The target is a bacteriocin immunity protein from Lactobacillaceae.

Target sequence: MSTQSQITQTQVLDAISRAALMLERQDAAQSGLQLLLNEFRRSLLQTSGQAATTVLYHGKIKSYLLQHPSNYPDSVAALSSLLDHFVAAQ

Starting nanobody, numbered sequentially along the chain: QLQLVESGGGLVQAGGSMRLSCAASGFISDSAVGWHRQAPGKQRELVAKIFATTAKYDDSVKGRFTISRDNTKNTVYLQMNSLKVEDTAVYYCAAKFFENFDLETYWGQGTQVTVSS

Here is the predicted structure of the unmutated complex.
């Protein structure tokens, strides 16, 4: 059961920013995640379907992280956990 | 365009301390700000980075270096204690933030730190 039952678009945008801003461009895996998070953030800011967009990018991010292991900053795990709870509450 | 100016570098004996400053020409409160260093013949490497109140350190400097920020002065500091000859490098400040939907990174010109034995 999620401990956060009402995750807002603002919370998702903040979590994206916290993750993206701490990634290291020298690491190929983290550079790729940077691009995906930029795309996610841009899409959220430009869409009326924020929930559907968040579900889509949750899947893309989970797949990306599984396929590209790296020493990611803790904010990436925080974002992934937030998105897990968001999707579980849909 | 954001400009970053590093200062505080110089010559110091091993075991000594030094504080670097990175002054920004604009507000950096929504930025991740980091210190990187480049020794001769090596690639530039992250030393420390701070966003909001969260800081991250390279293992080689943990316990010796502290990154902090003063939002009233738009300035980020790197306090370097127990300095080793291996810390000799040019130290660069970098700020990373979202601008017009895109992620931008700005670099300073660097300041030389030389640690003598």

Every structure and binding outcome here comes from computational prediction rather than measurement.

## Mutant 1: Phe51Ile and Lys96Gly

With Phe51Ile in CDR2 and Lys96Gly in CDR3, predicted binding is greatly reduced relative to the starting design, our first baseline. Phe51 lies against the target's Arg18, Leu21 and Met22, while Lys96 touches target Leu21 and hydrogen-bonds to Gln34 and the Leu23 backbone. The mutant cannot be placed reliably, and either loss could be responsible.

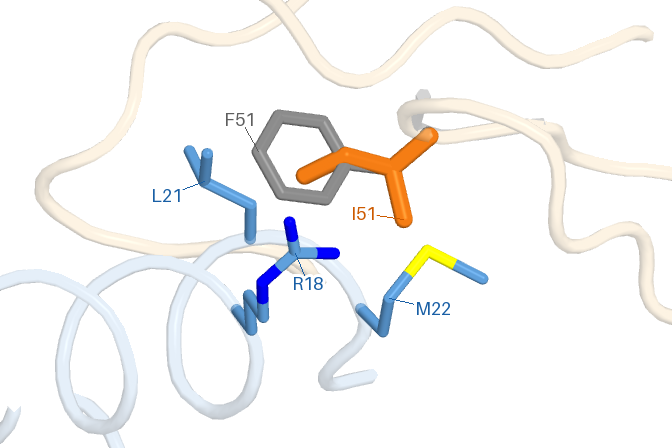
Phe51Ile overlaid on the baseline pose, with the old side chain gray, the new one orange, and target Arg18, Leu21 and Met22 blue. Each close-up shows one of several predicted models, with close polar atoms joined by dashes; the text goes by what most predictions agree on, which may be fewer bonds.

## Mutant 2: Phe51Thr

Phe51Thr alone comes out behind in the prediction. Again the binding geometry is uncertain, but a short, polar threonine probably cannot cover the target's Leu21, Met22 and Arg18 as the ring does.

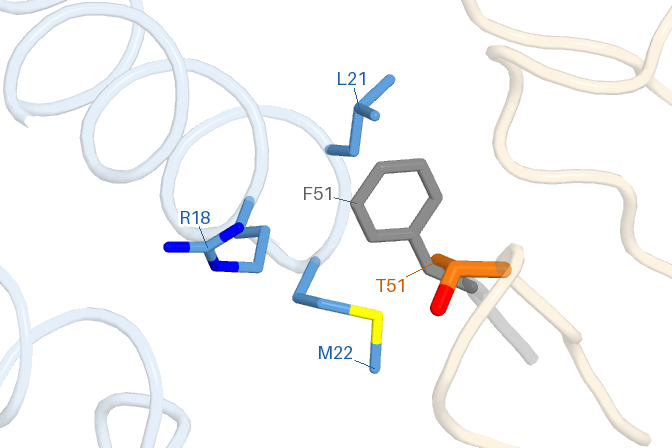
Phe51Thr beside target Arg18, Leu21 and Met22.

## Mutant 3: Phe98Ile and Leu103Asn

Two CDR3 mutations, Phe98Ile and Leu103Asn, make predicted affinity fall steeply. In the baseline, Phe98 nestles among target Ser17, Ala20, Leu21 and Arg41, and Leu103 rests on target Gln34. No dependable complex emerges, perhaps because both mutations remove nonpolar surface from the loop.

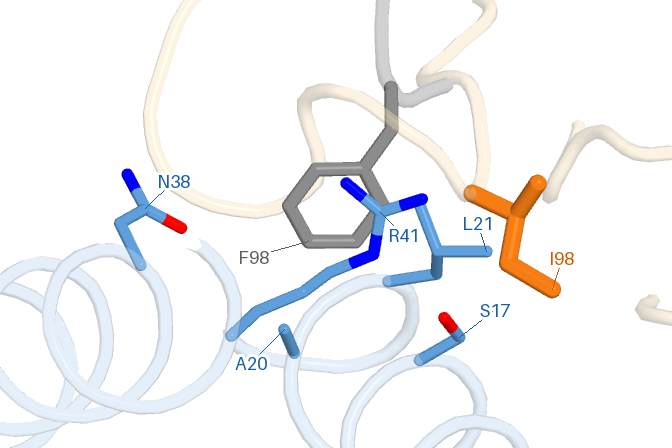
Phe98Ile overlaid on the baseline pose, with target Ser17, Ala20, Leu21, Asn38 and Arg41.

## Mutant 4: Phe101Leu

Predicted binding is improved by Phe101Leu in CDR3. The phenylalanine contacts only Leu45 of the target, whereas leucine also reaches Arg42 and Gln46. The smaller, branched side chain seems to settle better against this helix while remaining hydrophobic. This becomes the baseline.

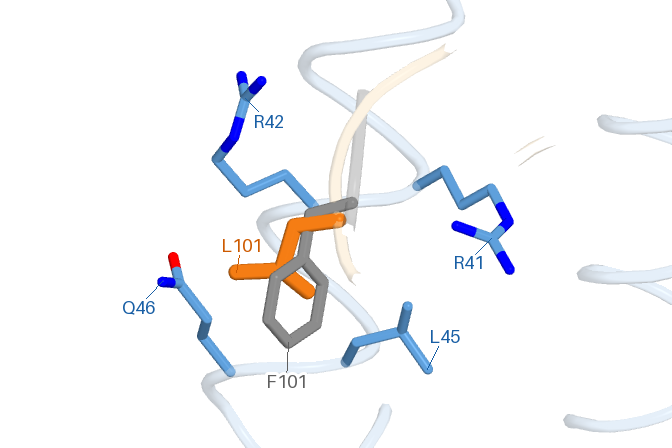
Phe101Leu with target Arg41, Arg42, Leu45 and Gln46.

## Mutant 5: Phe51Tyr and Thr105Gln

Adding Phe51Tyr and, in CDR3, Thr105Gln makes predicted affinity rise sharply. Tyrosine keeps the ring against target Arg18, Leu21 and Met22, and residue 105 still only grazes target Arg25. Hydrogen bonds appear elsewhere, from binder Lys56 to the target's Met22 backbone and from the binder's Leu101 backbone to target Arg42. The interface may be seated better, though neither mutation can be credited alone. Both are carried forward.

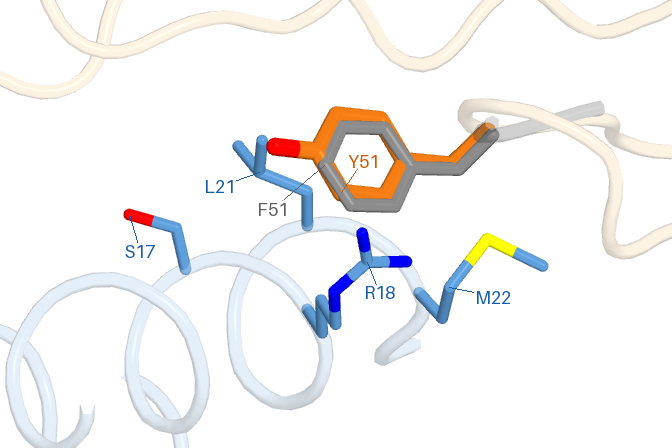
Phe51Tyr with target Ser17, Arg18, Leu21 and Met22.

## Mutant 6: Asp30Tyr and Asn100Glu

Asp30Tyr in CDR1 with Asn100Glu in CDR3 comes out far behind in the prediction. Residue 30 still just brushes target Leu21, and residue 100 keeps its backbone hydrogen bond to target Arg41. The neighbouring Leu101 loses its backbone bond to target Arg42, but that hardly explains so large a drop.

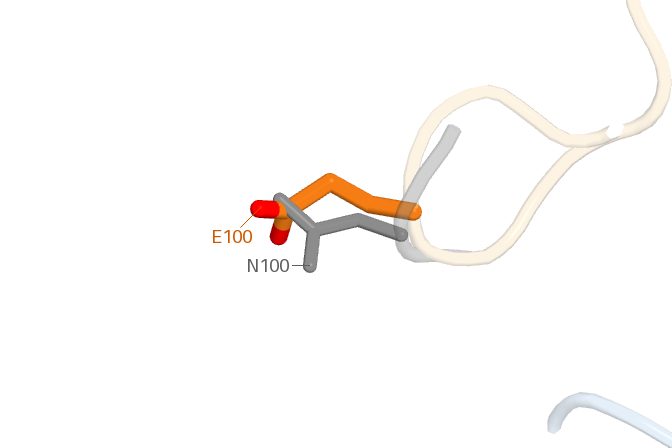
Asn100Glu, with no target residue near enough to draw.

## Mutant 7: Ala52Asp and Phe98Ser

Predicted binding is much reduced when Ala52Asp in CDR2 accompanies Phe98Ser. Ala52 scarcely reaches target Arg18, whereas Phe98 is extensively engaged, so the missing ring is the likelier cause. Without a trustworthy model of the complex, however, the new charge cannot be excluded.

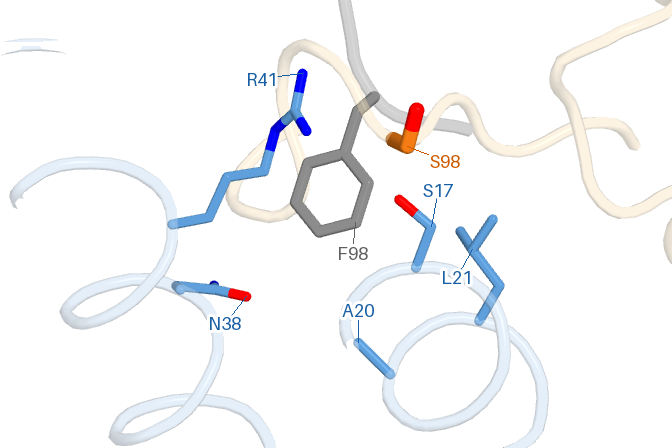
Phe98Ser among target Ser17, Ala20, Leu21, Asn38 and Arg41.

## Mutant 8: Ala32Phe

Ala32Phe, a single mutation in CDR1, brings a large fall in predicted affinity. The alanine's methyl group sits directly on target Leu21, and with phenylalanine the nanobody finds no convincing position. There is probably too little room here for a ring.

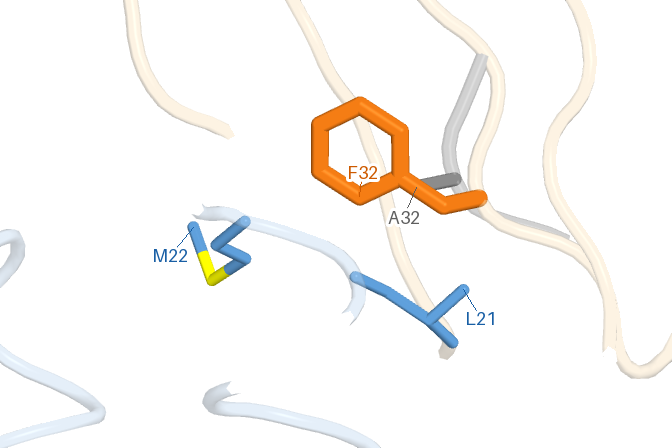
Ala32Phe next to target Leu21 and Met22.

## Mutant 9: Phe98Gln and Asn100Gln

Together, Phe98Gln and Asn100Gln leave predicted binding strongly reduced, with the orientation unresolved. Asn100 bonds to target Arg41 through its backbone, which glutamine could also do. Suspicion therefore falls more on position 98, where a flexible amide replaces the ring covering target Ala20 and Leu21.

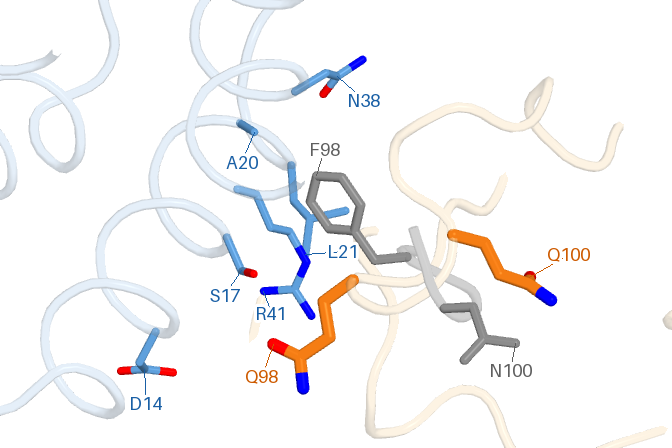
Phe98Gln and Asn100Gln with target Asp14, Ser17, Ala20, Leu21, Asn38 and Arg41.

## Mutant 10: Lys96Leu and Phe97Arg

The adjacent CDR3 mutations Lys96Leu and Phe97Arg come out ahead in the prediction. Leu96 gives up lysine's hydrogen bonds but stays against target Leu21, which residue 97 only skims before and after. Binder Lys56 gains packing and a salt bridge with target Glu24, and Phe98 reaches target Asn38, although Leu101 loses its backbone bond to target Arg42. Plausibly, leucine suits the nonpolar contact and the charge is easier to accommodate at the margin, but the effects are not separated. Both join the baseline.

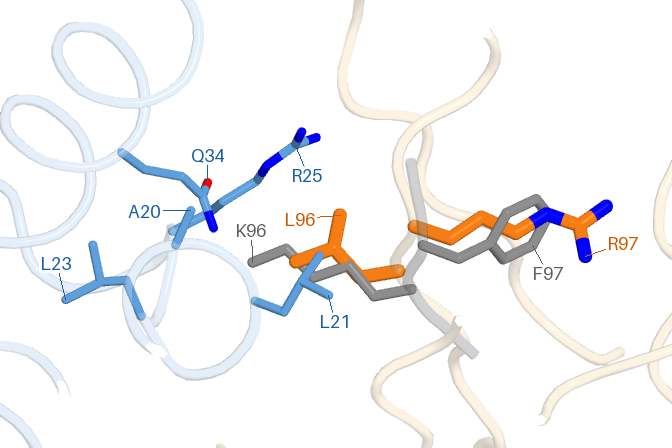
Lys96Leu and Phe97Arg with target Ala20, Leu21, Leu23, Arg25 and Gln34.

## Mutant 11: Leu96Asp

Predicted affinity falls with Leu96Asp. The aspartate leaves target Leu21 for a salt bridge with Arg25, while binder Leu103 picks up target Ala20 and Leu21. Meanwhile, target Glu24 loses its salt bridge with binder Lys49 and its packing with Lys56. The new ion pair apparently does not repay those losses.

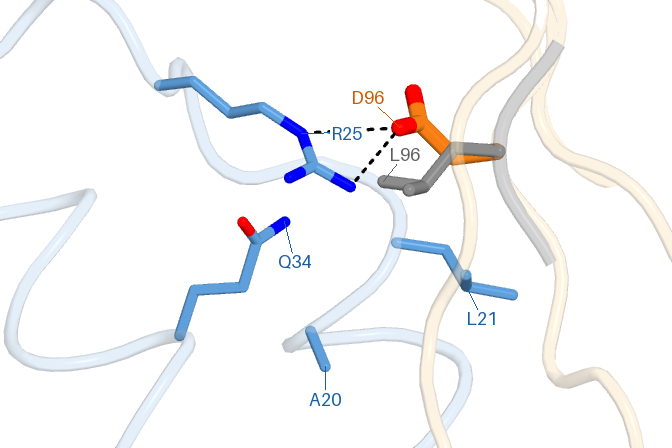
Leu96Asp near target Ala20, Leu21, Arg25 and Gln34.

## Mutant 12: Leu96Asn and Leu101Phe

Combining Leu96Asn with the reversion Leu101Phe reduces predicted binding. Asn96 trades packing on target Leu21 for a hydrogen bond to its backbone, and binder Phe98 loses touch with target Ala20 and Asn38. Phe101 now reaches target Arg42, Leu45 and Gln46, so reach alone cannot explain leucine's earlier advantage. Either mutation may contribute.

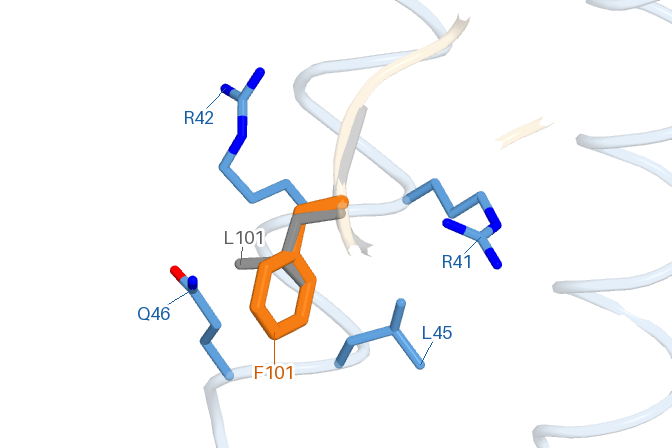
Leu101Phe with target Arg41, Arg42, Leu45 and Gln46.

## Mutant 13: Ala32Leu and Lys56Tyr

Ala32Leu plus Lys56Tyr in CDR2 lands far behind in the prediction. Leu32 extends to target Met22, while Tyr56 stays against that methionine but forfeits the bond to its backbone and the salt bridge with target Glu24. Binder Lys49 swaps its bonds to the target's Leu21 and Leu23 backbones for one to Met22. Crowding and the lost charge are both plausible causes.

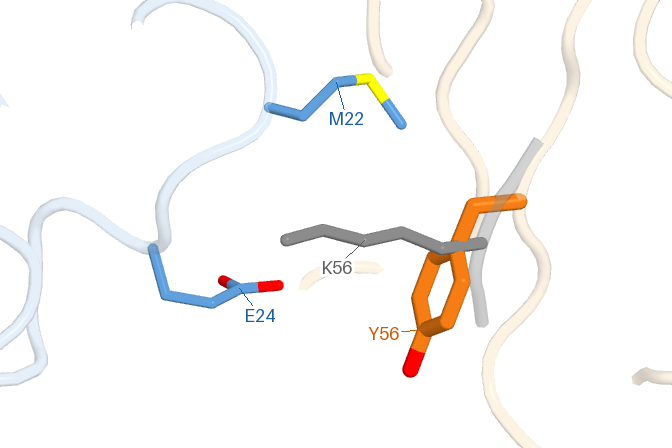
Lys56Tyr beside target Met22 and Glu24.

## Mutant 14: Phe98Leu and Asp102Tyr

With Phe98Leu and Asp102Tyr in CDR3, predicted affinity falls a long way, and no reliable arrangement is found. Asp102 normally hydrogen-bonds to target Asn38 and forms a salt bridge with Arg42. Tyrosine cannot supply that charge, and leucine at 98, though hydrophobic, may be a poor substitute for a flat ring.

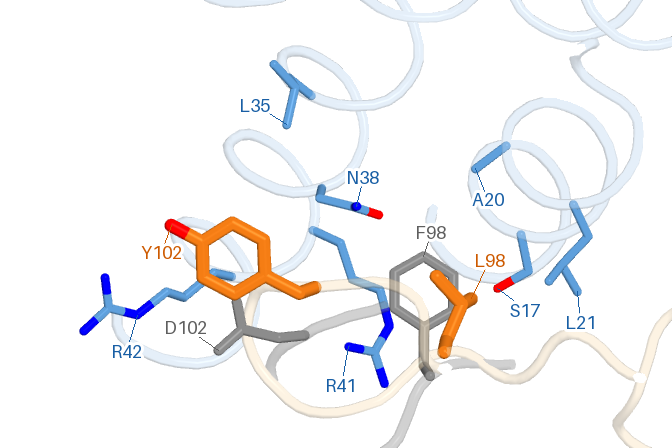
Phe98Leu and Asp102Tyr with target residues including Leu21, Asn38, Arg41 and Arg42.

## Mutant 15: Ala32Ser and Phe98Gln

Predicted binding is greatly reduced by Ala32Ser with Phe98Gln. Ser32 adds a hydrogen bond to the target's Leu21 backbone, and Gln98 bonds to target Ser17 and Arg41 but no longer lies against Ala20 or Asn38. Polar groups must shed water to make such bonds, so these probably do not compensate for the lost aromatic packing.

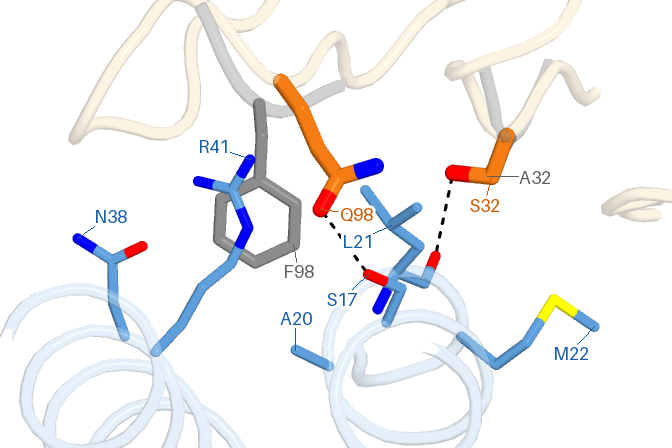
Phe98Gln and Ala32Ser with target Ser17, Ala20, Leu21, Met22, Asn38 and Arg41.

## Mutant 16: Arg97Trp and Gln105Tyr

The CDR3 pair Arg97Trp and Gln105Tyr comes out behind in the prediction. Trp97 remains at the fringe of target Leu21, while Tyr105 now leans on target Arg25. These contacts do not account for the decline.

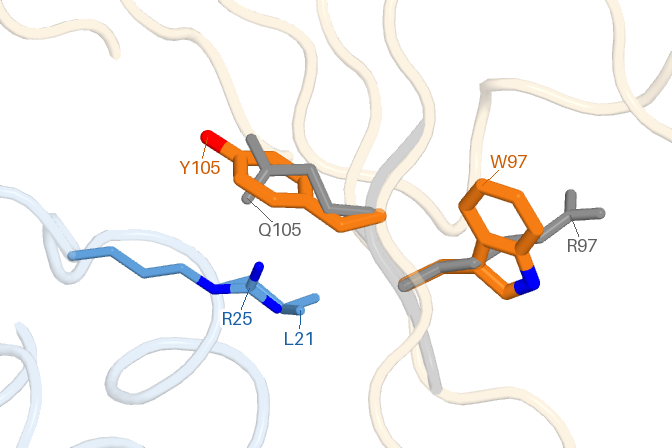
Gln105Tyr and Arg97Trp near target Leu21 and Arg25.

## Mutant 17: Tyr51Trp and Asn100Ser

Tyr51Trp with Asn100Ser makes predicted affinity fall sharply. Tryptophan still covers target Arg18, Leu21 and Met22, Ser100 keeps the backbone bond to target Arg41, and binder Gln105 even gains a hydrogen bond to target Arg25. The larger ring or an altered loop preference might matter, but the contacts show no clear cause.

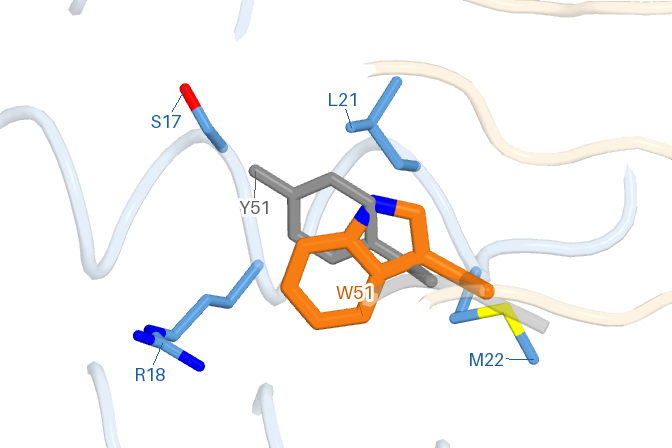
Tyr51Trp with target Ser17, Arg18, Leu21 and Met22.

## The resulting design

Mutant 10 is the best overall, far ahead of the start in the prediction and with a confidently modelled interface. It carries Phe51Tyr, Lys96Leu, Phe97Arg, Phe101Leu and Thr105Gln.

Final sequence: QLQLVESGGGLVQAGGSMRLSCAASGFISDSAVGWHRQAPGKQRELVAKIYATTAKYDDSVKGRFTISRDNTKNTVYLQMNSLKVEDTAVYYCAALRFENLDLEQYWGQGTQVTVSS

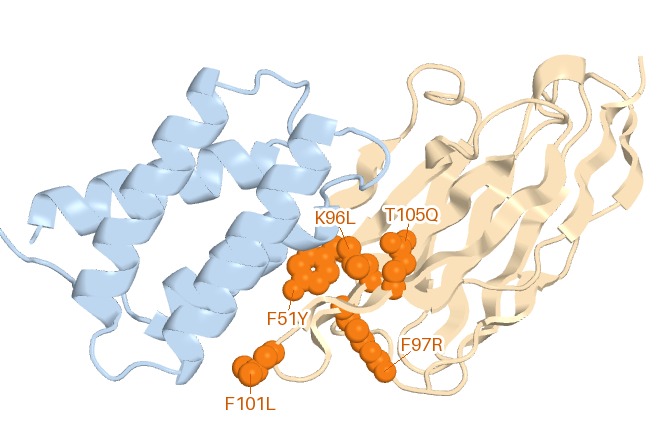
The whole final complex, with the target pale blue, the binder pale orange, and side chains that differ from the start as orange spheres.

The predictions favor a binder that surrounds the target's Leu21 with well-fitted, largely nonpolar side chains: alanine at 32, a single aromatic ring at 51 (tyrosine in the best design), leucine at 96 and phenylalanine at 98. Every mutant lacking Phe98 falls far behind, although each carries a second mutation. At binder position 101, leucine is preferred to phenylalanine against target Leu45.

Around this core, the favored design matches charges, with binder Lys49 and Lys56 facing target Glu24 and binder Asp102 facing target Arg42. The predictions argue against bulk at 32, a short side chain at 51, polar replacements for Leu96 or Phe98 and, less certainly, removing the charges at 56 and 102 or replacing Asn100. In these models, an extra hydrogen bond or salt bridge does not make up for giving away hydrophobic fit.